# Mutations in a nanobody designed against ribosome-binding factor A

The starting design is a 125-residue nanobody modelled against ribosome-binding factor A from a Tissierellia bacterium. All structures and outcomes here are predictions, untested by experiment.

Target sequence: MSDKRIRRIAEEIKKTVSSLILKDLKDPRIDQMASITHVEVSRDYSIAKIYVSTFDQDLMEGTVDGLNSAKGFIKRELSKDLKLRIMPDLIFLSDDSIAKSFELYDILNKVQKEEK

Starting nanobody: QVQLVETGGGLVQAGGSLRLSCAASGRTFSIDYVAWFRQAPGTEREFVALINLGGNAKYADSVKGRFVISRDNDKNMAYLQMNSLKSEDTAIYYCGAVVGRSGYGYDDSRGYDYWGQGTQVTVSS

Here is the predicted structure of the unmutated complex.
């Protein structure tokens, strides 16, 4: 099974979910400006882990919960673009890894620049 | 550290167009959100537009349909295409960036970690 197909499926999920967040998902828990940072599709195509980031960290939990509540609708929308025999189960997860890396870097820079 | 530099401002007649650019430099950060704000004399800094990492955008009501925000992540650039300019669009335009989290809304200037020096846009009749 080619890595190219997994990558294509992951990109299509990312594209479709990003569009749905902006235009079609009206759950007030979901931050309309949430970003899909990456998608991991299992080798057997049974699971897709979809990582989410939000501008306001306080909106992260609600956004992830709202997206997981909407996965039935999201799977139906994905099926229009993807020709899979079985649509993977969708799992939405928070992604704060980039924010944590930059937060640590900024703290270290401030400590190094302070006298004493 | 992220440094932001705005270019593309200038004098333009009402109804005209301008394209602003925001160049980001520094270490190889992935900038999650880039926004444009503007400030006219005697006013507070006002939200104009926001774009996230995936290219989704949000606009202030006053510019919706006239302005288009975009970004080129490979070049660390963001752009603001301003069409059908009006005299009330006259302001200093600032790009702002967030690398990570904030305790403020996207339309609150306090939520942004990095700012450029601004570029003047003047719309004359």
């Amino acid at each position: 099974m080619s890595d190219k197909r997994i990558r294509r499926i992951a990109e299509e999920i990312k594209k479709t979910v990003s569009s749905l967040i902006l235009k079609d998902l009206k759950d007030p828990r979901i931050d309309q400006m949430a970003s899909i940072t990456h998608v991991e599709v299992s080798r057997d195509y049974s699971i897709a882990k979809i990582y989410v980031s939000t501008f306001d960290q306080d909106l992260m939990e609600g956004t992830v919960d709202g997206l997981n509540s909407a996965k039935g609708f999201i799977k139906r929308e994905l099926s229009k673009d993807l020709k899979l025999r079985i649509m993977p189960d969708l799992i939405f997860l928070s992604d704060d890894s980039i924010a944590k890396s930059f937060e640590l870097y900024d703290i270290l820079n401030k400590v190094q620049k302070e006298e004493k | 550290q992220v440094q932001l530099v705005e270019t593309g401002g200038g004098l333009v007649q009402a109804g005209g167009s301008l394209r602003l650019s925001c160049a980001a430099s520094g270490r190889t950060f992935s900038i999650d959100y880039v926004a444009w704000f503007r400030q006219a004399p005697g006013t507070e800094r006002e939200f104009v537009a926001l774009i996230n990492l995936g290219g989704n955008a949000k606009y202030a009501d006053s510019v919706k349909g006239r302005f288009v925000i975009s970004r080129d992540n490979d070049k660390n650039m963001a752009y603001l295409q301003m069409n059908s300019l009006k005299s009330e669009d006259t302001a200093i335009y600032y790009c702002g960036a967030v690398v990570g989290r904030s305790g403020y809304g996207y339309d609150d200037s306090r939520g942004y970690d990095y700012w450029g020096q601004g570029t003047q846009v003047t719309v004359s009749s």

Numbering is sequential along each chain. The nanobody sits over two target loops, around Met33 and Phe55. Its CDR1 residue Tyr33 touches both residues and hydrogen bonds to their backbones. In CDR2, binder Leu50, Asn52, Asn56 and Lys58 surround target Met33, while in CDR3, binder Val98, Ser102, Tyr106 and Tyr112 meet target Phe55.

Each step mutates the reference, the best design so far, and is compared with it.

## 1. Tyr114 to Phe

Mutating Tyr114 to Phe leaves the predicted likelihood of binding about the same. This CDR3 tyrosine has no steady target contact. Without the hydroxyl, the ring rests against target Phe102, but that brings no clear benefit, and Tyr114 stays.

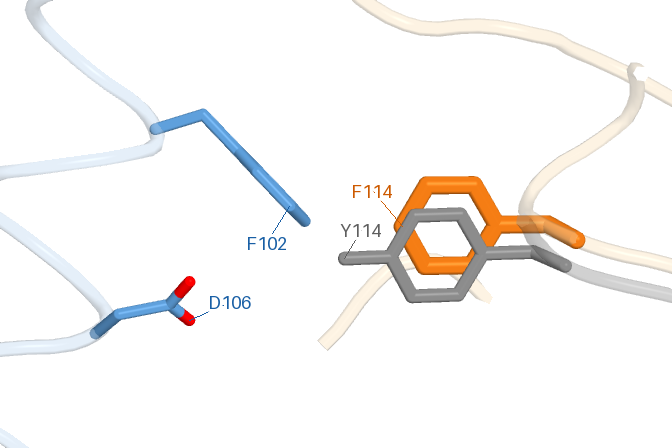
Tyr114 to Phe near target Phe102 and Asp106, with the old side chain gray, the new one orange and target residues blue. Dashes in these pictures mark polar contacts in a single prediction; the text follows the consensus of the predictions, so the two can differ.

## 2. Phe29 to Gln and Tyr33 to Met

With Phe29 mutated to Gln and Tyr33 to Met, both in CDR1, the model finds binding less likely. The variant cannot be placed reliably. Phe29 has no steady contact to lose, whereas Tyr33 touches target Met33, Thr54 and Phe55 and forms hydrogen bonds that methionine cannot replace. That loss is a plausible cause, though the mutations are not separated. Neither is kept.

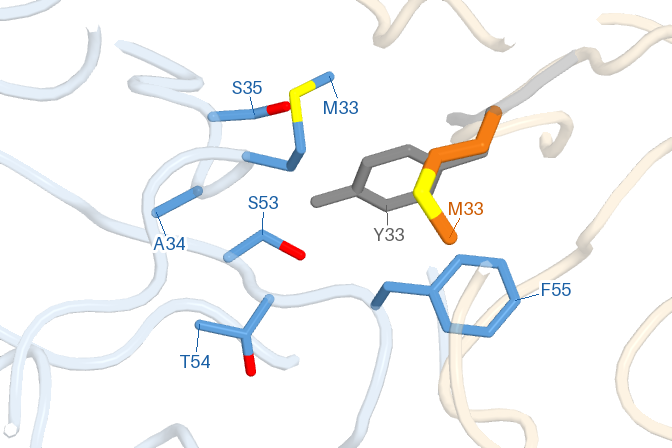
Tyr33 to Met, laid onto the reference pose, with target Met33, Thr54 and Phe55.

## 3. Asn52 to Tyr and Ser102 to Thr

Changing Asn52 to Tyr and Ser102 to Thr makes binding less likely, by the model. In the reference, Asn52 of CDR2 hydrogen bonds to the backbone of target Met33, and Ser102 of CDR3 pairs its backbone with those of target Phe55 and Gln57. The variant's position is uncertain. A large ring may not fit the asparagine's site, or branched threonine may disturb CDR3. Both are dropped.

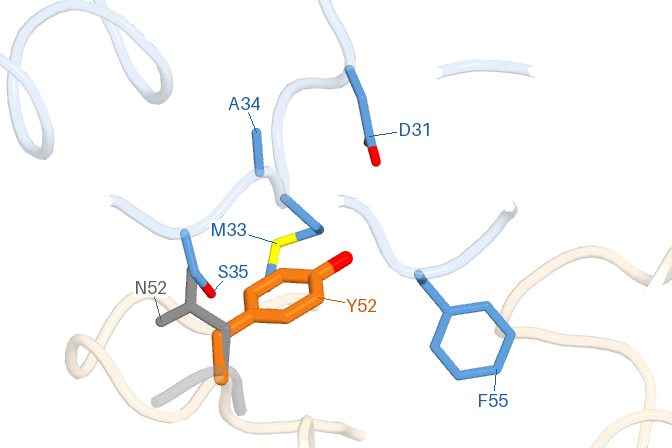
Asn52 to Tyr, laid onto the reference pose, with target Met33, Ala34 and Ser35.

## 4. Tyr112 to Phe

Tyr112 to Phe yields a design about as likely to bind as the reference, by the model. Either CDR3 ring lies against target Phe55, suggesting that the hydroxyl contributes little. A hydrogen bond also appears between binder Asp32 and target Ser53. The reference is unchanged.

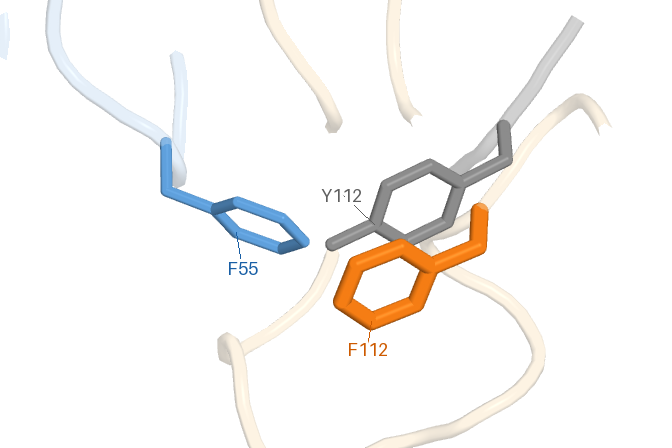
Tyr112 to Phe beside target Phe55.

## 5. Lys58 to Arg

Replacing Lys58 with Arg makes no clear difference to the predicted chance of binding. Both long, positive side chains reach from CDR2 to hydrogen bond with target Gln32 and touch target Met33, so they appear interchangeable. Binder Tyr33 gains a bond to the backbone of target Ser53, but Lys58 is retained.

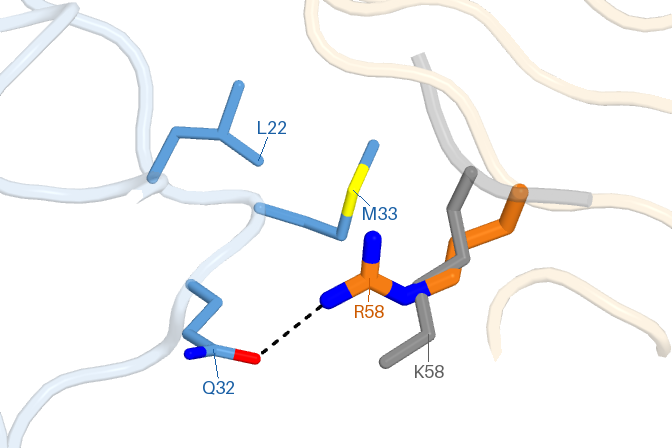
Lys58 to Arg with target Leu22, Gln32 and Met33.

## 6. Asn56 to Asp and Ser102 to Leu

The pair Asn56 to Asp and Ser102 to Leu is less likely to bind, by the model. No dependable pose emerges. In the reference, Asn56 of CDR2 hydrogen bonds to the backbone of target Ser18 and touches target Leu22 and Met33. Aspartate would lose the amide donor and put a charge beside hydrophobic residues, although the leucine in CDR3 could also be responsible. Neither is carried forward.

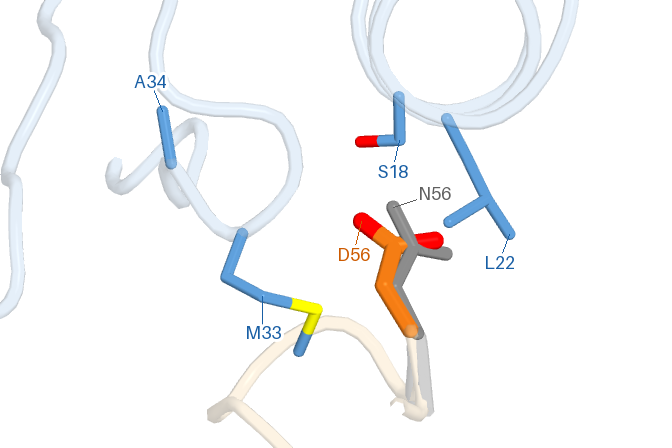
Asn56 to Asp, laid onto the reference pose, with target Ser18, Leu22 and Met33.

## 7. Ser102 to Arg

Ser102 to Arg makes the nanobody more likely to bind, by the model. The serine's backbone bonds to target Phe55 and Gln57 give way to an arginine that lies along Gln57 and forms a salt bridge with target Asp58. Backbone bonding shifts to its neighbours, with binder Arg101 engaging target Gln57 and binder Gly103 engaging target Asp56. Binder Asp32 also bonds to target Ser53.

A long, positive side chain probably suits this acidic patch in a way that threonine and leucine cannot. This variant becomes the reference.

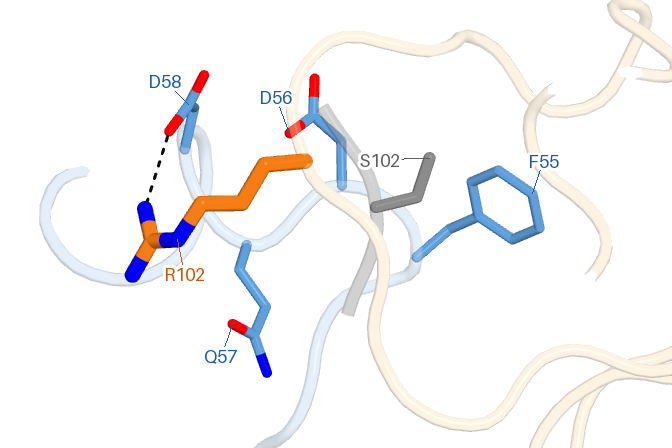
Ser102 to Arg with target Phe55, Asp56, Gln57 and Asp58.

## 8. Asp32 to Tyr and Gly54 to Asn

Together, Asp32 to Tyr and Gly54 to Asn make binding far more likely, by the model. In CDR1, Tyr32 gives up the aspartate's bond to target Ser53 and finds no steady partner. In CDR2, where glycine had no steady contact, Asn54 touches target Ser18, Ser35 and Ile36 and hydrogen bonds to the Ile36 backbone.

Binder Asn52 and the Leu53 backbone also gain bonds to target Ser35. Binder Ile31 reaches target Ile98, while binder Asn56 loses contact with target Met33. Better bonding to the target strand at Ser35 and Ile36 may explain the gain, but neither mutation is tested alone. Both enter the reference.

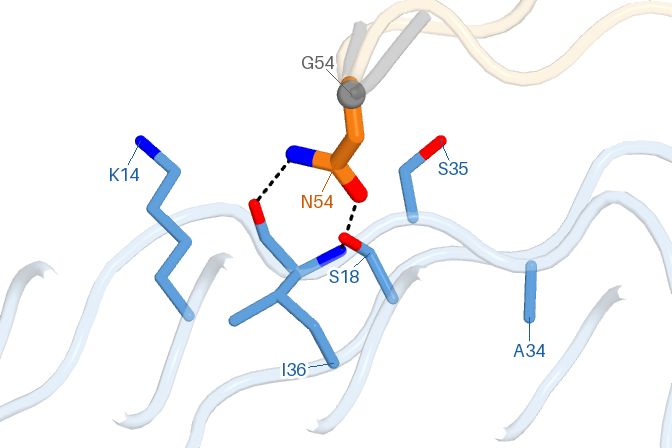
Gly54 to Asn with target Ser18, Ser35 and Ile36.

## 9. Phe29 to Ser

After Phe29 is mutated to Ser, the model rates binding as more likely. Phe29 has no steady contact and the serine only grazes target Ile98, so the effect is probably indirect, through a resettling of CDR1. Binder Ser30 replaces Ile31 against target Ile98, and binder Tyr32 now rests on target Thr37 and Ser53. Binder Asn52 and Leu53 lose some contact with target Ser35. Ser29 joins the reference.

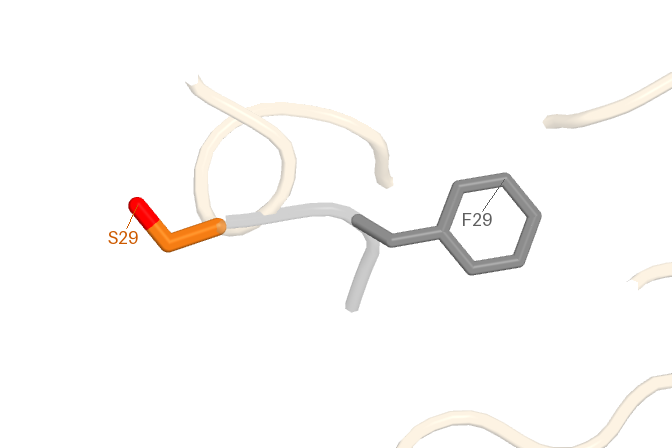
Phe29 to Ser, with the old binder laid onto the new pose and no target residue close enough to be drawn.

## 10. Gly105 to Ile

Gly105 to Ile leaves the design far less likely to bind, by the model. This CDR3 glycine only brushes target Phe55, yet the variant has no reliable pose. The loop may need glycine's small size or its unusual backbone freedom. Gly105 stays.

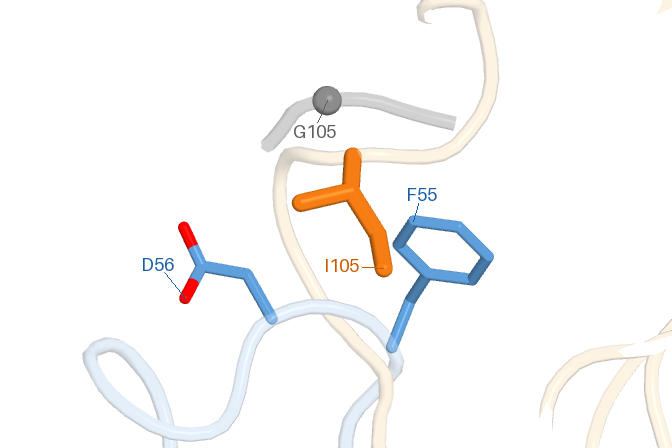
Gly105 to Ile, laid onto the reference pose, with target Phe55 and Asp56.

## 11. Tyr33 to His

Mutating Tyr33 to His lowers the predicted likelihood of binding. In the reference, the tyrosine hydrogen bonds to the backbones of target Met33, Ser35, Ser53 and Phe55, and to the Ser35 side chain. Histidine keeps only the Met33 bond and contact with Phe55, and binder Asn56 slips off target Met33. Like methionine in step 2, it seems unable to match tyrosine's large ring and far-reaching hydroxyl. Tyr33 is retained.

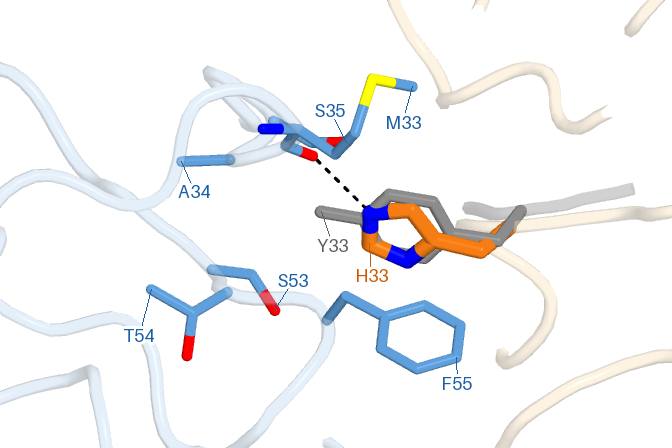
Tyr33 to His with target Met33, Ser35, Ser53 and Phe55.

## 12. Gly111 to Leu

With Gly111 changed to Leu, binding is far less likely, by the model. The glycine makes only marginal contact with target Phe55, and the variant cannot be positioned with confidence. Leucine may distort CDR3 and displace neighbouring Tyr112 from target Phe55. The mutation is dropped.

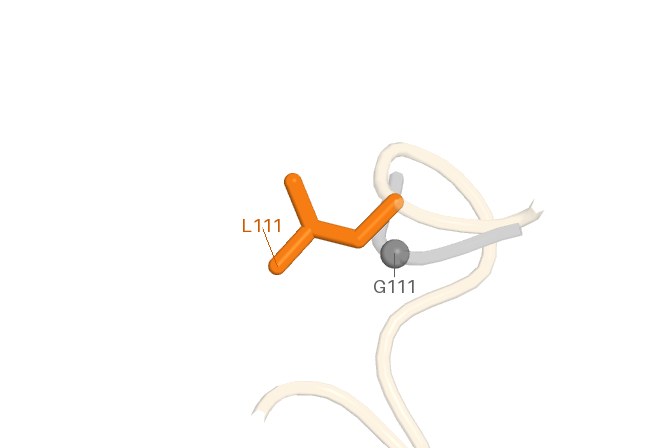
Gly111 to Leu, laid onto the reference pose, with no target residue close enough to be drawn.

## 13. Val98 to Ile

Val98 to Ile gives a nanobody that the model considers less likely to bind. Both side chains at this CDR3 position touch target Phe55, so the contacts do not explain the result. The extra carbon may crowd a snug site. Val98 stays.

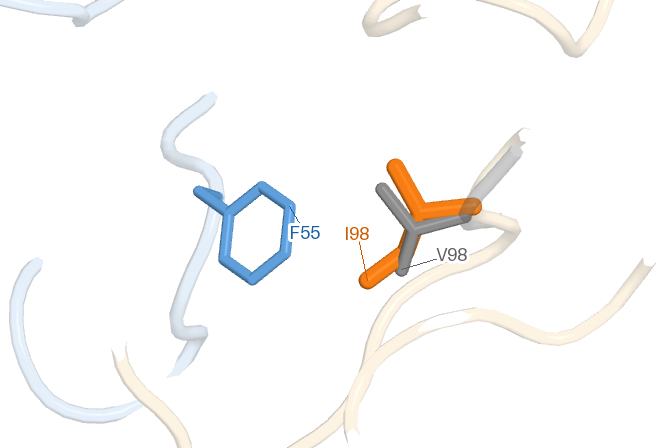
Val98 to Ile beside target Phe55.

## 14. Gly105 to Lys

Mutating Gly105 to Lys makes the design far less likely to bind, by the model. Like the glycine, lysine only skims target Phe55. However, binder Arg101 loses its backbone bond to target Gln57, and binder Arg102 no longer rests against target Asp58. In CDR2, Asn54 gains a bond to target Ser18 while Asn56 leaves target Met33. With two very different replacements faring poorly, CDR3 probably depends on Gly105 for its shape. The reference stands.

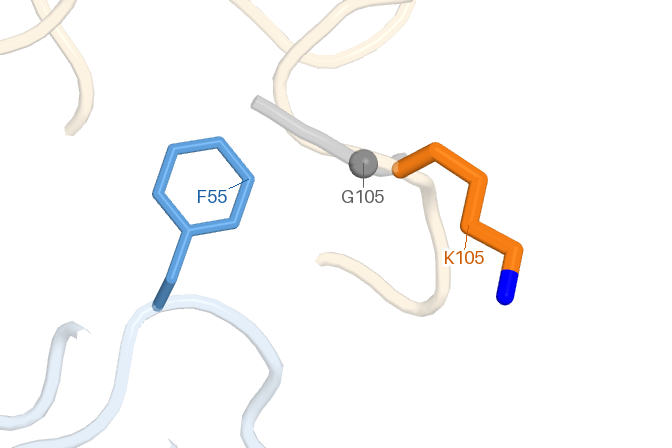
Gly105 to Lys beside target Phe55.

## 15. Ser30 to Lys and Arg101 to Ile

Ser30 to Lys combined with Arg101 to Ile is less likely to bind, by the model. In CDR1, Lys30 trades the serine's contact with target Ile98 for a faint one with target Thr37. In CDR3, Ile101 reaches target Ile98 but loses the backbone bond to target Gln57. Binder Tyr32 leaves target Ser53, and binder Tyr33 loses its bonds to the backbones of target Ser35 and Ser53. These losses may outweigh the new hydrophobic contact, though either mutation could cause them. Neither is kept.

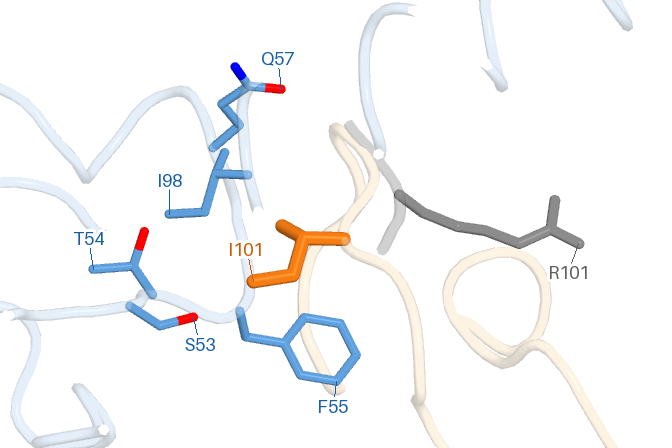
Arg101 to Ile, with the old binder laid onto the new pose, near target Phe55, Gln57 and Ile98.

## 16. Arg101 to Lys and Gly103 to Asp

When Arg101 becomes Lys and Gly103 becomes Asp, the predicted likelihood of binding falls sharply. In the reference, these CDR3 residues bond through their backbones to target Gln57 and Asp56, respectively. The variant has no trustworthy pose. Lysine preserves the charge, whereas aspartate removes a glycine and may repel target Asp56 and Asp58. That makes it the likelier cause, though this is not isolated. Both are dropped.

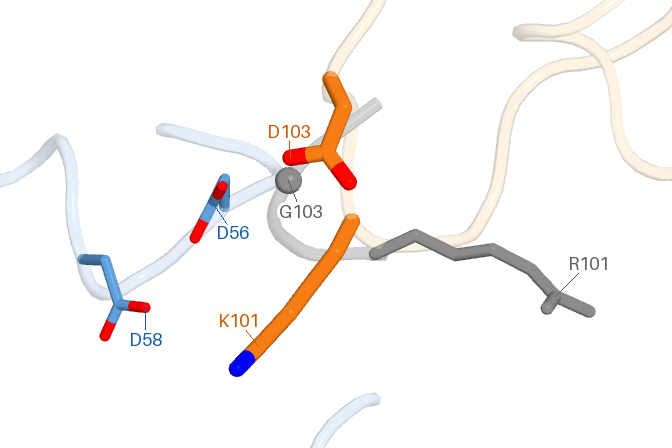
Arg101 to Lys and Gly103 to Asp, with target Asp56 and Asp58.

## What the target favors

The best design comes from step 9 and carries Phe29 to Ser, Asp32 to Tyr, Gly54 to Asn and Ser102 to Arg. By the model, it is far more likely to bind than the start, and its interface is predicted with confidence.

Final nanobody: QVQLVETGGGLVQAGGSLRLSCAASGRTSSIYYVAWFRQAPGTEREFVALINLNGNAKYADSVKGRFVISRDNDKNMAYLQMNSLKSEDTAIYYCGAVVGRRGYGYDDSRGYDYWGQGTQVTVSS

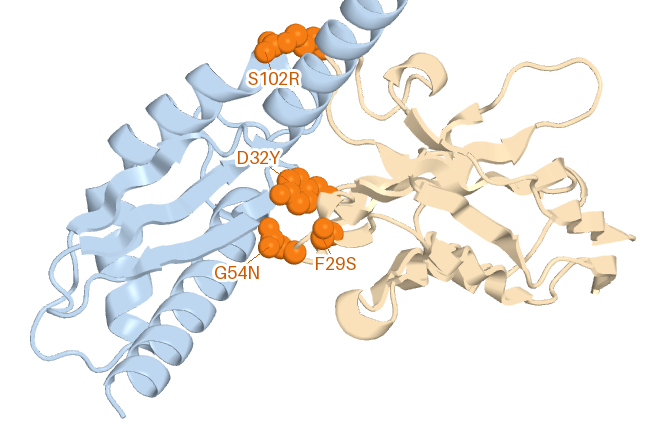
The final complex, with the target pale blue, the binder pale orange and side chains that differ from the start as orange spheres.

The predictions favor tyrosine at binder position 33, bridging the target's Met33 and Phe55 loops. Around target Phe55, they favor valine at 98 and an aromatic ring at 112. In CDR2, neutral amides at 52, 54 and 56 suit the target's exposed backbone, although none is varied alone, and either lysine or arginine serves at 58. Arginine at 102 complements target Asp58, while serine at 29 appears to let binder Ser30 and Tyr32 settle against the target.

The predictions argue against replacing binder Tyr33, enlarging Val98, or adding bulky side chains at Gly105 and Gly111, even though these glycines hardly meet the target. More tentatively, since the evidence comes from paired mutations, they disfavor negative charge at binder positions 56 and 103.